Q: The target is a YCII-related domain-containing protein from Actinomycetes.

Target sequence: MLLLAAKKPFDSIEVGNLKFVICVIDTESGTGNAEEMAAINEFNDELRSKSQLVMAEGIQSPSKSILIDNRAGMGLFQDGPLHQLVEYVSGFWIVEIQSLQEAREIAAQASLACNRRVELRPLF

Starting nanobody, numbered sequentially along its chain: QVQLQESGGGLVQAGGSLRLSCAVSGITVSTASVYWYRQAPGKQRELVAIILKKGSLVYADSAKGRFTISRDNTKNTVYLQMDNLKPEDTAVYYCNARLGIHVYWGQGTQVTVSS

This is the structural model for those sequences.
């Protein structure tokens, strides 16, 4: 597969971390408070201290999204999300971790810090 | 067997001061982030102050300028110094410690501020 075609020139052993996205599951209001922000900042600092944080961002309300479908030049631009759902992703971390077991533990810490459910998804 | 024991609550006149203690056993307090909450009857529990494990401090707006959180690692204890107390500060005060994925609660101490 072209996406998997990256090669090393020698008989090297790839010692790589696994990458995951940790998606924050939220409802209508982004109601974060000072307690949650403090816990998130501490969690982020700990990830940084271990070189585990690739990025983290908050995502604005789905009401500000634009659905775009330009397959074959269709030119569809539609305000709002693909689906009107009660729950949505309000933010995320991308992390680099050595194992799924550790990633599960880090996701549990993320959930505690942001006081929300999270979804841990492996990246290619 | 991690335990948090609050003490130092009681009855005090408006404008007075109290110092709450959260004695921690079973973990080293400097490895945890410690939170003070309060809950008045019929109200939701609310944050008062935080001392993060690296020592950074966070205060709720209702506490800023009047309350001070601190940690004494030799006594494995976190304190909440409460000055210029008001009747609206009347509540049960709880300490809470977060260590990794674990959360530990004390049983609370009553603070009553009379007018």
């Amino acid at each position: 597969m072209l996406l998997l075609a990256a090669k090393k020139p020698f008989d090297s052993i790839e010692v790589g971390n696994l990458k995951f996205v940790i998606c924050v599951i939220d409802t209508e209001s982004g109601t974060g408070n000072a307690e949650e922000m403090a816990a998130i900042n501490e969690f982020n600092d700990e990830l940084r201290s271990k070189s585990q944080l690739v990025m983290a961002e908050g995502i604005q309300s789905p009401s500000k999204s634009i659905l775009i479908d330009n397959r074959a030049g269709m030119g569809l631009f539609q305000d709002g999300p693909l689906h009107q759902l009660v729950e949505y992703v309000s933010g995320f971390w991308i992390v680099e971790i050595q194992s799924l077991q550790e990633a599960r533990e880090i996701a549990a810490q993320a959930s505690l810090a942001c006081n929300r459910r999270v979804e841990l998804r492996p990246l290619f | 067997q991690v335990q948090l024991q609050e003490s130092g609550g009681g009855l005090v006149q408006a404008g007075g001061s109290l110092r709450l203690s959260c004695a921690v056993s079973g973990i080293t307090v400097s490895t945890a982030s410690v939170y003070w909450y309060r809950q008045a009857p019929g109200k939701q529990r609310e944050l008062v102050a935080i001392i993060l494990k690296k020592g950074s401090l966070v205060y709720a707006d209702s506490a800023k300028g009047r309350f001070t959180i601190s940690r004494d690692n030799t006594k494995n204890t976190v304190y909440l110094q409460m000055d210029n107390l008001k009747p609206e500060d009347t509540a049960v005060y709880y300490c809470n410690a977060r260590l990794g994925i674990h959360v530990y609660w004390g049983q609370g101490t009553q603070v009553t501020v009379s007018s």

A: All structures and binding effects described here are computed predictions, not measurements.

Q: The first step changes the binder's Ser33 to Thr in CDR1 and Arg98 to Val in CDR3. What do the old residues touch, and what happens?

A: Ser33 hydrogen-bonds to the target's Glu42, while Arg98 forms a salt bridge with target Glu35 and rests against target Leu112. The edits are expected to reduce affinity, so the starting design remains the parent, the best design so far. The variant has no reliable placement on the target. Losing the positive charge beside Glu35 is a plausible cause, though threonine's extra methyl could also matter.

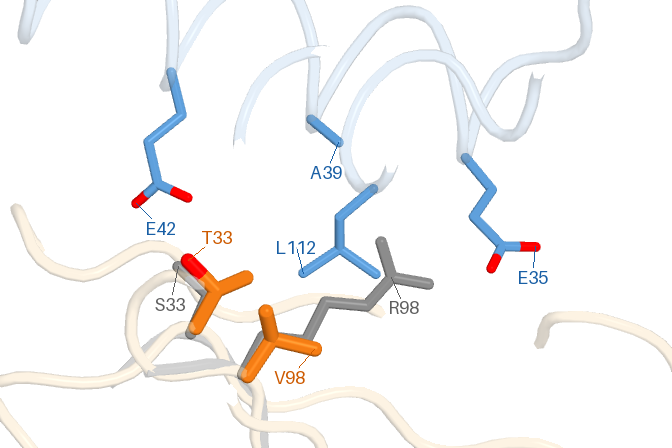
Arg98 to Val and Ser33 to Thr are overlaid on the parent's pose, with old side chains gray, new ones orange, and target Glu35, Ala39, Glu42 and Leu112 blue. Each close-up shows one of several predicted models, with close polar atoms joined by dashes; the text counts only contacts that most of the models share.

Q: What about Val58 to Met, in the binder's CDR2?

A: Val58 only grazes the target's Ala38. Methionine is expected to reduce affinity and is not kept. How this variant binds is uncertain, but a long, flexible side chain may fit this edge of the interface less well than compact valine.

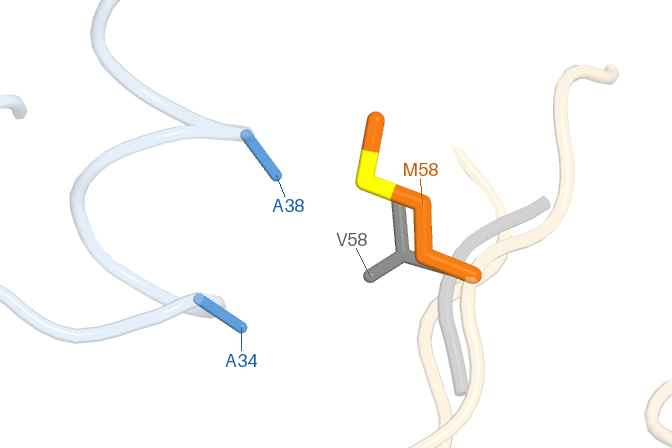
Val58 to Met is shown with target Ala34 and Ala38.

Q: And Ser56 to Asn in CDR2, together with Gly100 to Tyr in CDR3?

A: Ser56 has no consistent target contact, and Gly100 just brushes the target's Gln109 and Leu112. This pair is expected to enhance affinity, and both edits enter the parent. Tyr100 hydrogen-bonds to target Glu105 and lies against both Glu105 and Gln109, while Asn56 gains no steady partner. A ring with a hydroxyl can cover helix surface and bond to a carboxylate, which may explain the gain, although the step does not separate the edits.

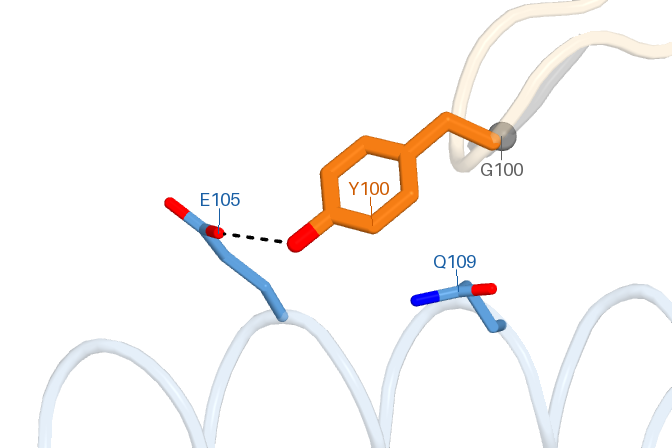
Gly100 to Tyr is shown with target Glu105 and Gln109.

Q: What does Val34 to Thr do in CDR1?

A: The binder's Val34 makes no lasting contact with the target. The edit is expected to leave affinity about the same, and the parent keeps valine. Threonine is similar in shape and does not engage the target either, which probably explains the lack of effect.

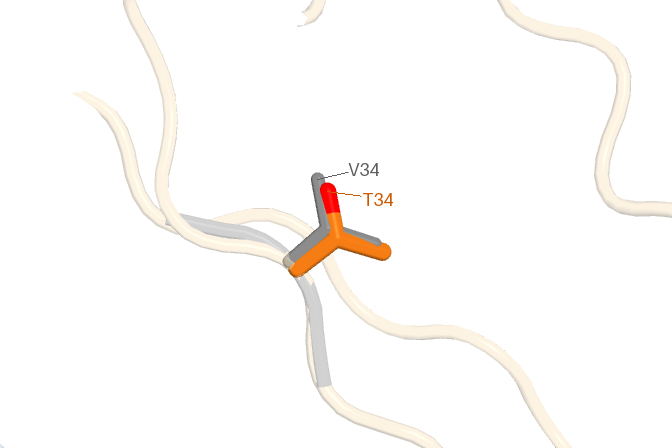
Val34 to Thr is shown, with no target residue near enough to draw.

Q: Suppose the binder's Ser33 goes to Ile and Arg98 to Trp?

A: In the parent, Ser33 bonds to target Glu42, and Arg98 pairs with target Glu35 while touching Leu112. These edits are expected to reduce affinity sharply and are dropped. No dependable bound arrangement emerges. Isoleucine lacks a hydroxyl and tryptophan lacks a charge, so the likely problem is hydrophobic bulk where acidic side chains had polar partners.

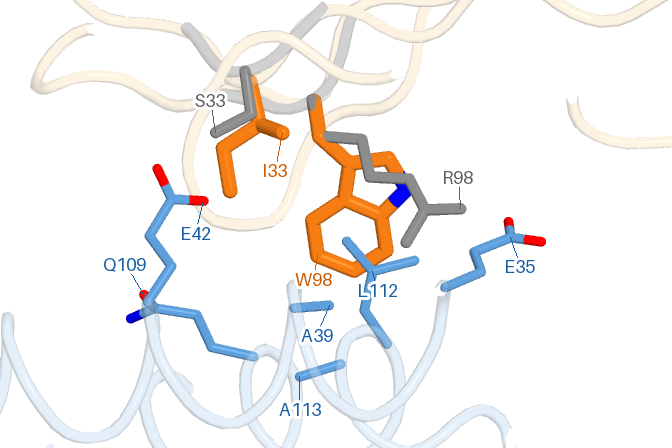
Arg98 to Trp and Ser33 to Ile are overlaid on the parent's pose, with target Glu35, Ala39, Glu42, Gln109, Leu112 and Ala113.

Q: How does the binder fare with Ser33 to His and Tyr100 to Phe?

A: Both old residues make hydrogen bonds, Ser33 to target Glu42 and Tyr100 to target Glu105, and the tyrosine also covers Glu105 and Gln109. A large reduction in affinity is expected, so the parent stands. The new contacts cannot be assigned with confidence. Phenylalanine keeps the ring without its hydroxyl, and histidine is much bigger than serine, so either edit could be responsible.

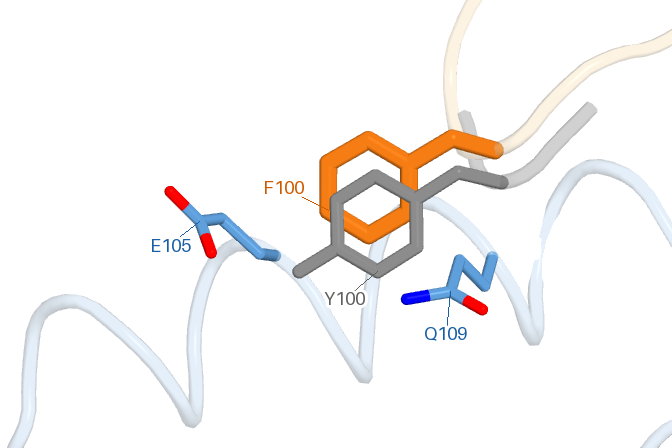
Tyr100 to Phe is shown with target Glu105 and Gln109.

Q: What about Tyr35 to Gly alone, in CDR1?

A: The binder's Tyr35 sits against the target's Glu35. Removing its side chain is expected to reduce affinity greatly, and tyrosine stays. The variant finds no clear binding position. The ring probably helps enclose Glu35, and glycine may also loosen the nanobody's own structure.

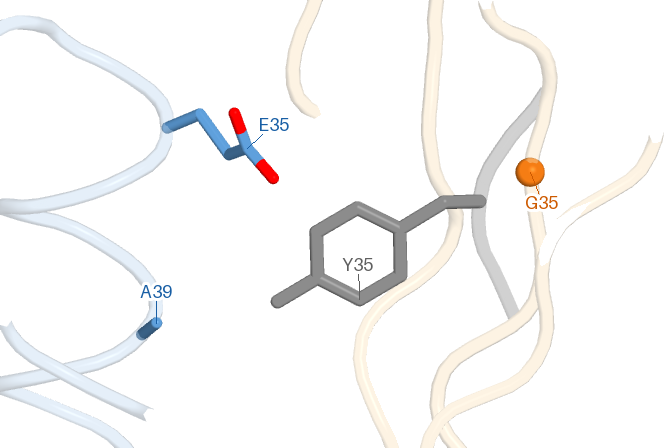
Tyr35 to Gly is shown with target Glu35 and Ala39.

Q: And Val103 to Phe, in CDR3?

A: Val103 makes a hydrophobic contact with the target's Leu112. Phenylalanine is expected to reduce affinity steeply and is set aside. The modelled complex is too uncertain to show why, but since both side chains are nonpolar, the ring may simply be too large.

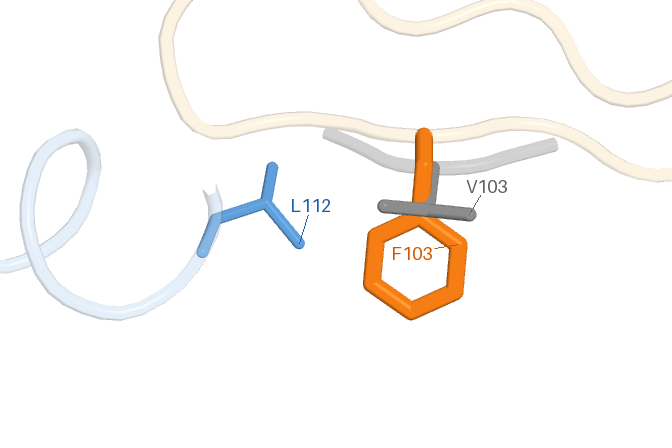
Val103 to Phe is shown with target Leu112.

Q: What follows from Lys53 to His in CDR2, with Ile101 to Leu in CDR3?

A: Lys53 forms a salt bridge with target Glu46, leans on target Glu42 and has a backbone hydrogen bond with it. Ile101 lies against the target's Glu105, Ala108 and Gln109. Together the edits are expected to reduce affinity greatly, and neither is kept. There is no trustworthy pose to inspect. Histidine is mostly uncharged at neutral pH, so a lost salt bridge is plausible, but leucine's different branching may contribute.

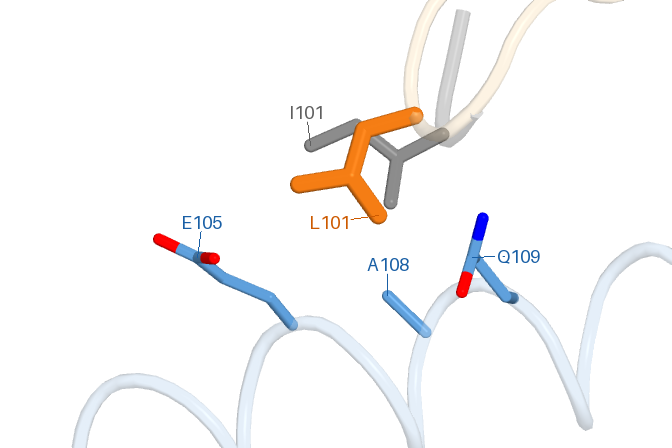
Ile101 to Leu is shown with target Glu105, Ala108 and Gln109.

Q: How about Ser33 to Pro in CDR1, with Ile50 to Phe in CDR2?

A: Ser33 supplies its hydrogen bond to target Glu42, and in this parent Ile50 touches target Glu35. The combination is expected to reduce affinity by a wide margin, leaving the parent unchanged. Its placement on the target is unresolved. Proline cannot donate a hydrogen bond and constrains the backbone, while phenylalanine might crowd Glu35.

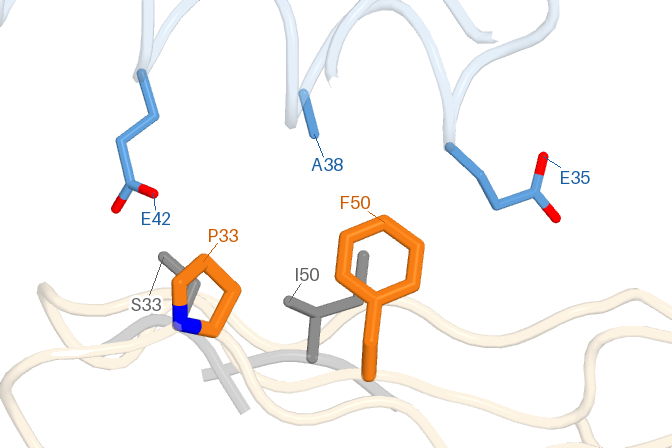
Ile50 to Phe and Ser33 to Pro are shown with target Glu35, Ala38 and Glu42.

Q: What if the binder's Lys53 goes to Pro and Arg98 to Tyr?

A: Lys53 pairs with target Glu46 and contacts Glu42, while Arg98 pairs with target Glu35 and contacts Leu112. Replacing them is expected to reduce affinity severely, so both stay. No convincing complex is predicted. Removing both positive charges from opposite an acidic surface is the likely cost, and proline may also distort CDR2.

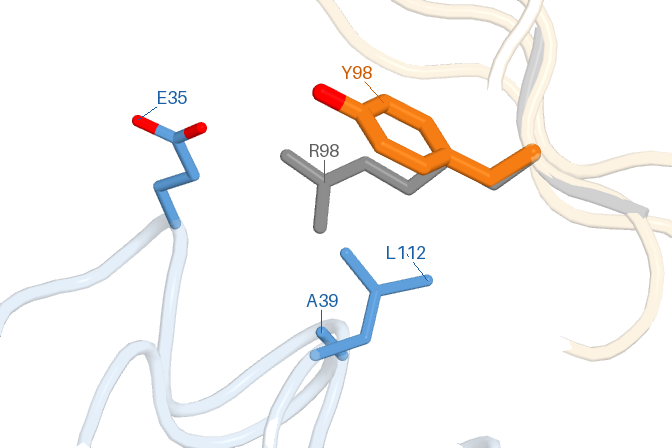
Arg98 to Tyr is overlaid on the parent's pose, with target Glu35, Ala39 and Leu112.

Q: What does Ile50 to Val do on its own?

A: The binder's Ile50 rests against target Glu35. Valine is expected to reduce affinity greatly and is not adopted. With no reliable bound structure, the contacts do not explain so large an effect from one carbon. Isoleucine may support neighbouring binder side chains through a close fit.

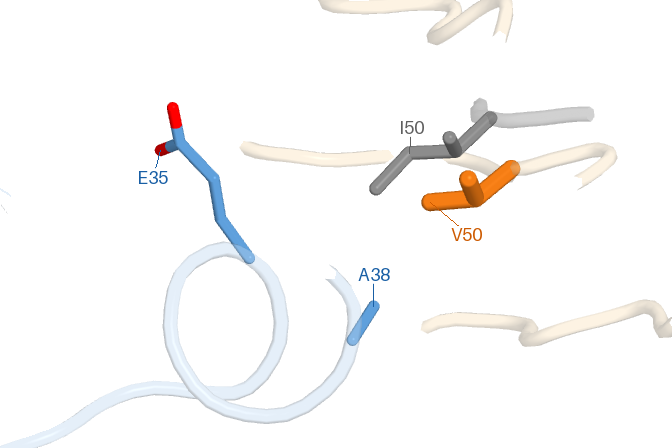
Ile50 to Val is shown with target Glu35 and Ala38.

Q: And Leu52 to Gln, also in CDR2?

A: Leu52 lies against the target's Glu42. Glutamine is expected to enhance affinity and joins the parent. Gln52 keeps that contact and adds a hydrogen bond to the backbone of target Ala38, and the binder's Val58 now settles against Ala38 too. The amide probably suits this spot because it preserves packing while offering a polar interaction that leucine cannot.

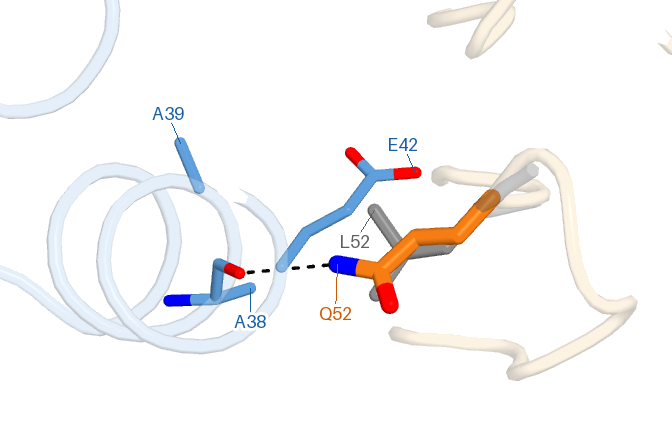
Leu52 to Gln is shown with target Ala38, Ala39 and Glu42.

Q: What happens with the binder's Tyr35 to Ile and Arg98 to Ala?

A: Both old residues meet target Glu35, Tyr35 by packing and Arg98 by a salt bridge, and Arg98 also touches target Leu112. A large reduction in affinity is expected, and the edits are discarded. The binding geometry is uncertain. Glu35 presumably loses both aromatic cover and its charge partner, though their shares cannot be separated.

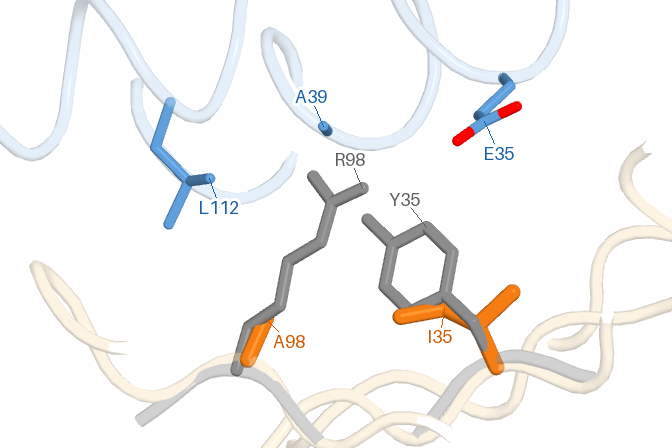
Arg98 to Ala and Tyr35 to Ile are overlaid on the parent's pose, with target Glu35, Ala39 and Leu112.

Q: How about Leu99 to Ala and Ile101 to Met, both in CDR3?

A: Leu99 has no regular target contact, while Ile101 now rests on the target's Glu105 and Ala108. The pair is expected to enhance affinity, and both edits are carried forward. Met101 touches the same residues and Ala99 gains no steady contact, so the contacts do not explain the gain. Flexible methionine may fit the helix better, or alanine may suit the loop.

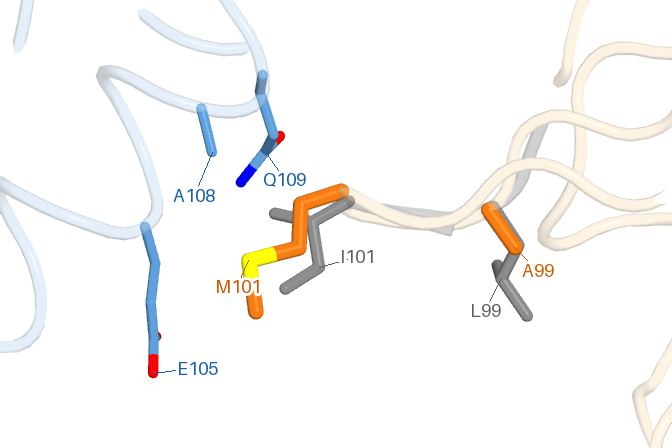
Ile101 to Met and Leu99 to Ala are shown with target Glu105, Ala108 and Gln109.

Q: What about the binder's Val103 to Ala?

A: Val103 still sits against target Leu112. Affinity is expected to stay about level, and the parent retains valine. Alanine hardly reaches Leu112, which suggests that this contact contributes little. Taken with the phenylalanine step, the position seems to tolerate shrinking much better than added bulk.

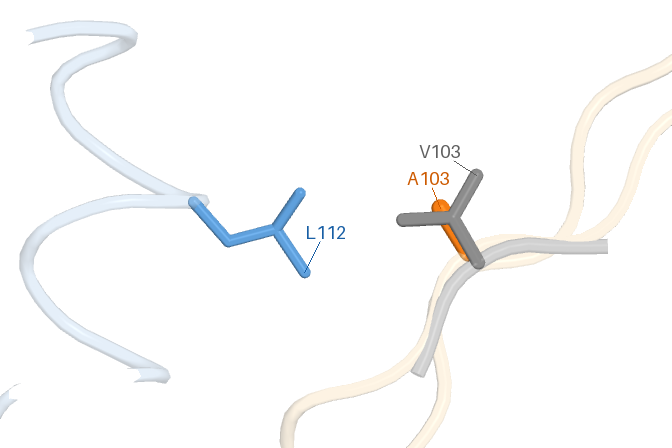
Val103 to Ala is shown with target Leu112.

Q: And the binder's Lys53 to His, this time alone?

A: Lys53 has its backbone hydrogen bond with target Glu42 and its salt bridge to target Glu46. The edit is expected to reduce affinity greatly, so lysine stays. His53 keeps the backbone bond, rests against Glu42 and even hydrogen-bonds to Glu46, but the salt bridge is gone. This suggests that a hydrogen bond cannot stand in for the positive charge here.

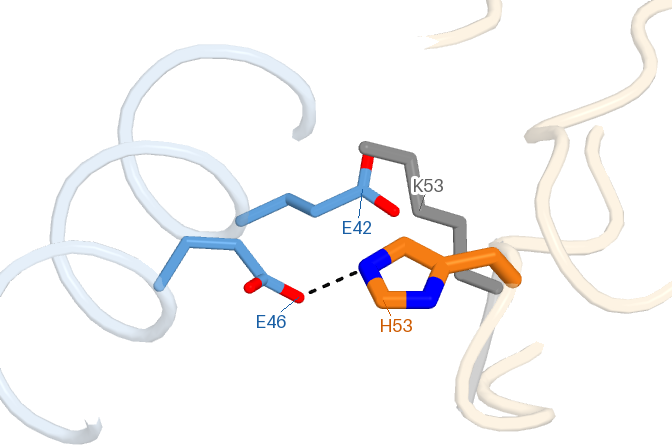
Lys53 to His is shown with target Glu42 and Glu46.

Q: What comes of Gln52 to Leu and Tyr100 to Gly, which restore the binder's starting residues there?

A: Gln52 bonds to the backbone of target Ala38 and touches Glu42, while Tyr100 bonds to target Glu105 and covers it and Gln109. Reverting both is expected to reduce affinity sharply, and the parent holds. Leu52 keeps only the Glu42 contact, and Gly100 merely skims target Gln109 and Leu112. The binder's Ile50 and Lys53 gain packing against target Glu35 and Glu42 respectively, apparently too little to offset the lost hydrogen bonds and ring.

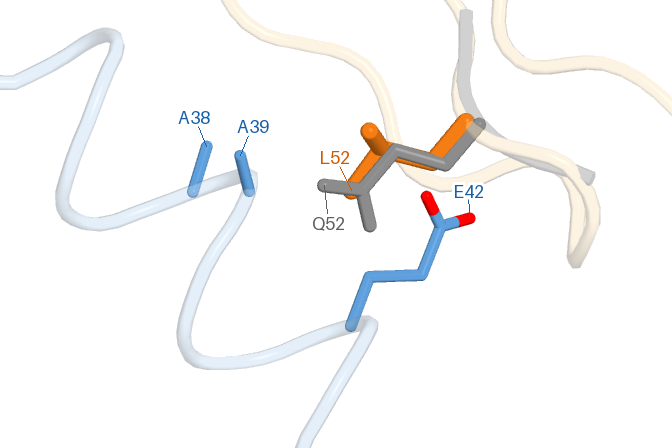
Gln52 to Leu is shown with target Ala38, Ala39 and Glu42.

Q: Which design comes out best overall?

A: It is the parent carrying Leu52 to Gln, Ser56 to Asn, Leu99 to Ala, Gly100 to Tyr and Ile101 to Met. Together these are expected to enhance affinity greatly over the start, and the interface is predicted with moderate confidence.

Final sequence: QVQLQESGGGLVQAGGSLRLSCAVSGITVSTASVYWYRQAPGKQRELVAIIQKKGNLVYADSAKGRFTISRDNTKNTVYLQMDNLKPEDTAVYYCNARAYMHVYWGQGTQVTVSS

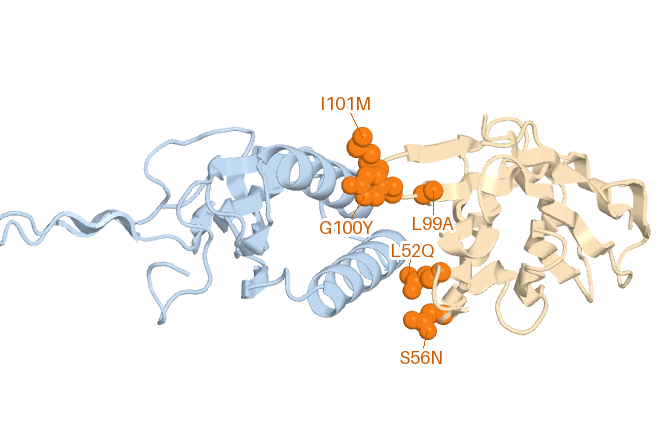
The whole final complex is shown with the target pale blue, the binder pale orange, and side chains that differ from the start as orange spheres.

Q: What does this target want from a binder?

A: The predictions favor positive charges and hydrogen-bond donors facing its glutamate-rich helices. The clearest case for charge is the binder's Lys53 opposite target Glu46. The binder's Arg98 at target Glu35 and its small, polar Ser33 at target Glu42 also look important, though neither is edited alone. Target Glu35 is further enclosed by the binder's Tyr35 and the untested framework residues Tyr37, which hydrogen-bonds to it, and Leu47.

They also favor binder side chains that both pack and hydrogen-bond: Gln52 at target Ala38 and Glu42, and Tyr100 at target Glu105 and Gln109. The binder's Met101 supplies nonpolar packing against target Glu105 and Ala108, with its benefit seen only alongside Ala99.

On the binder, the predictions argue against removing the salt-bridging charges, stripping the ring from Tyr35, resizing Ile50, lengthening Val58 to methionine, or putting a bulky ring at position 103, where valine or alanine is enough.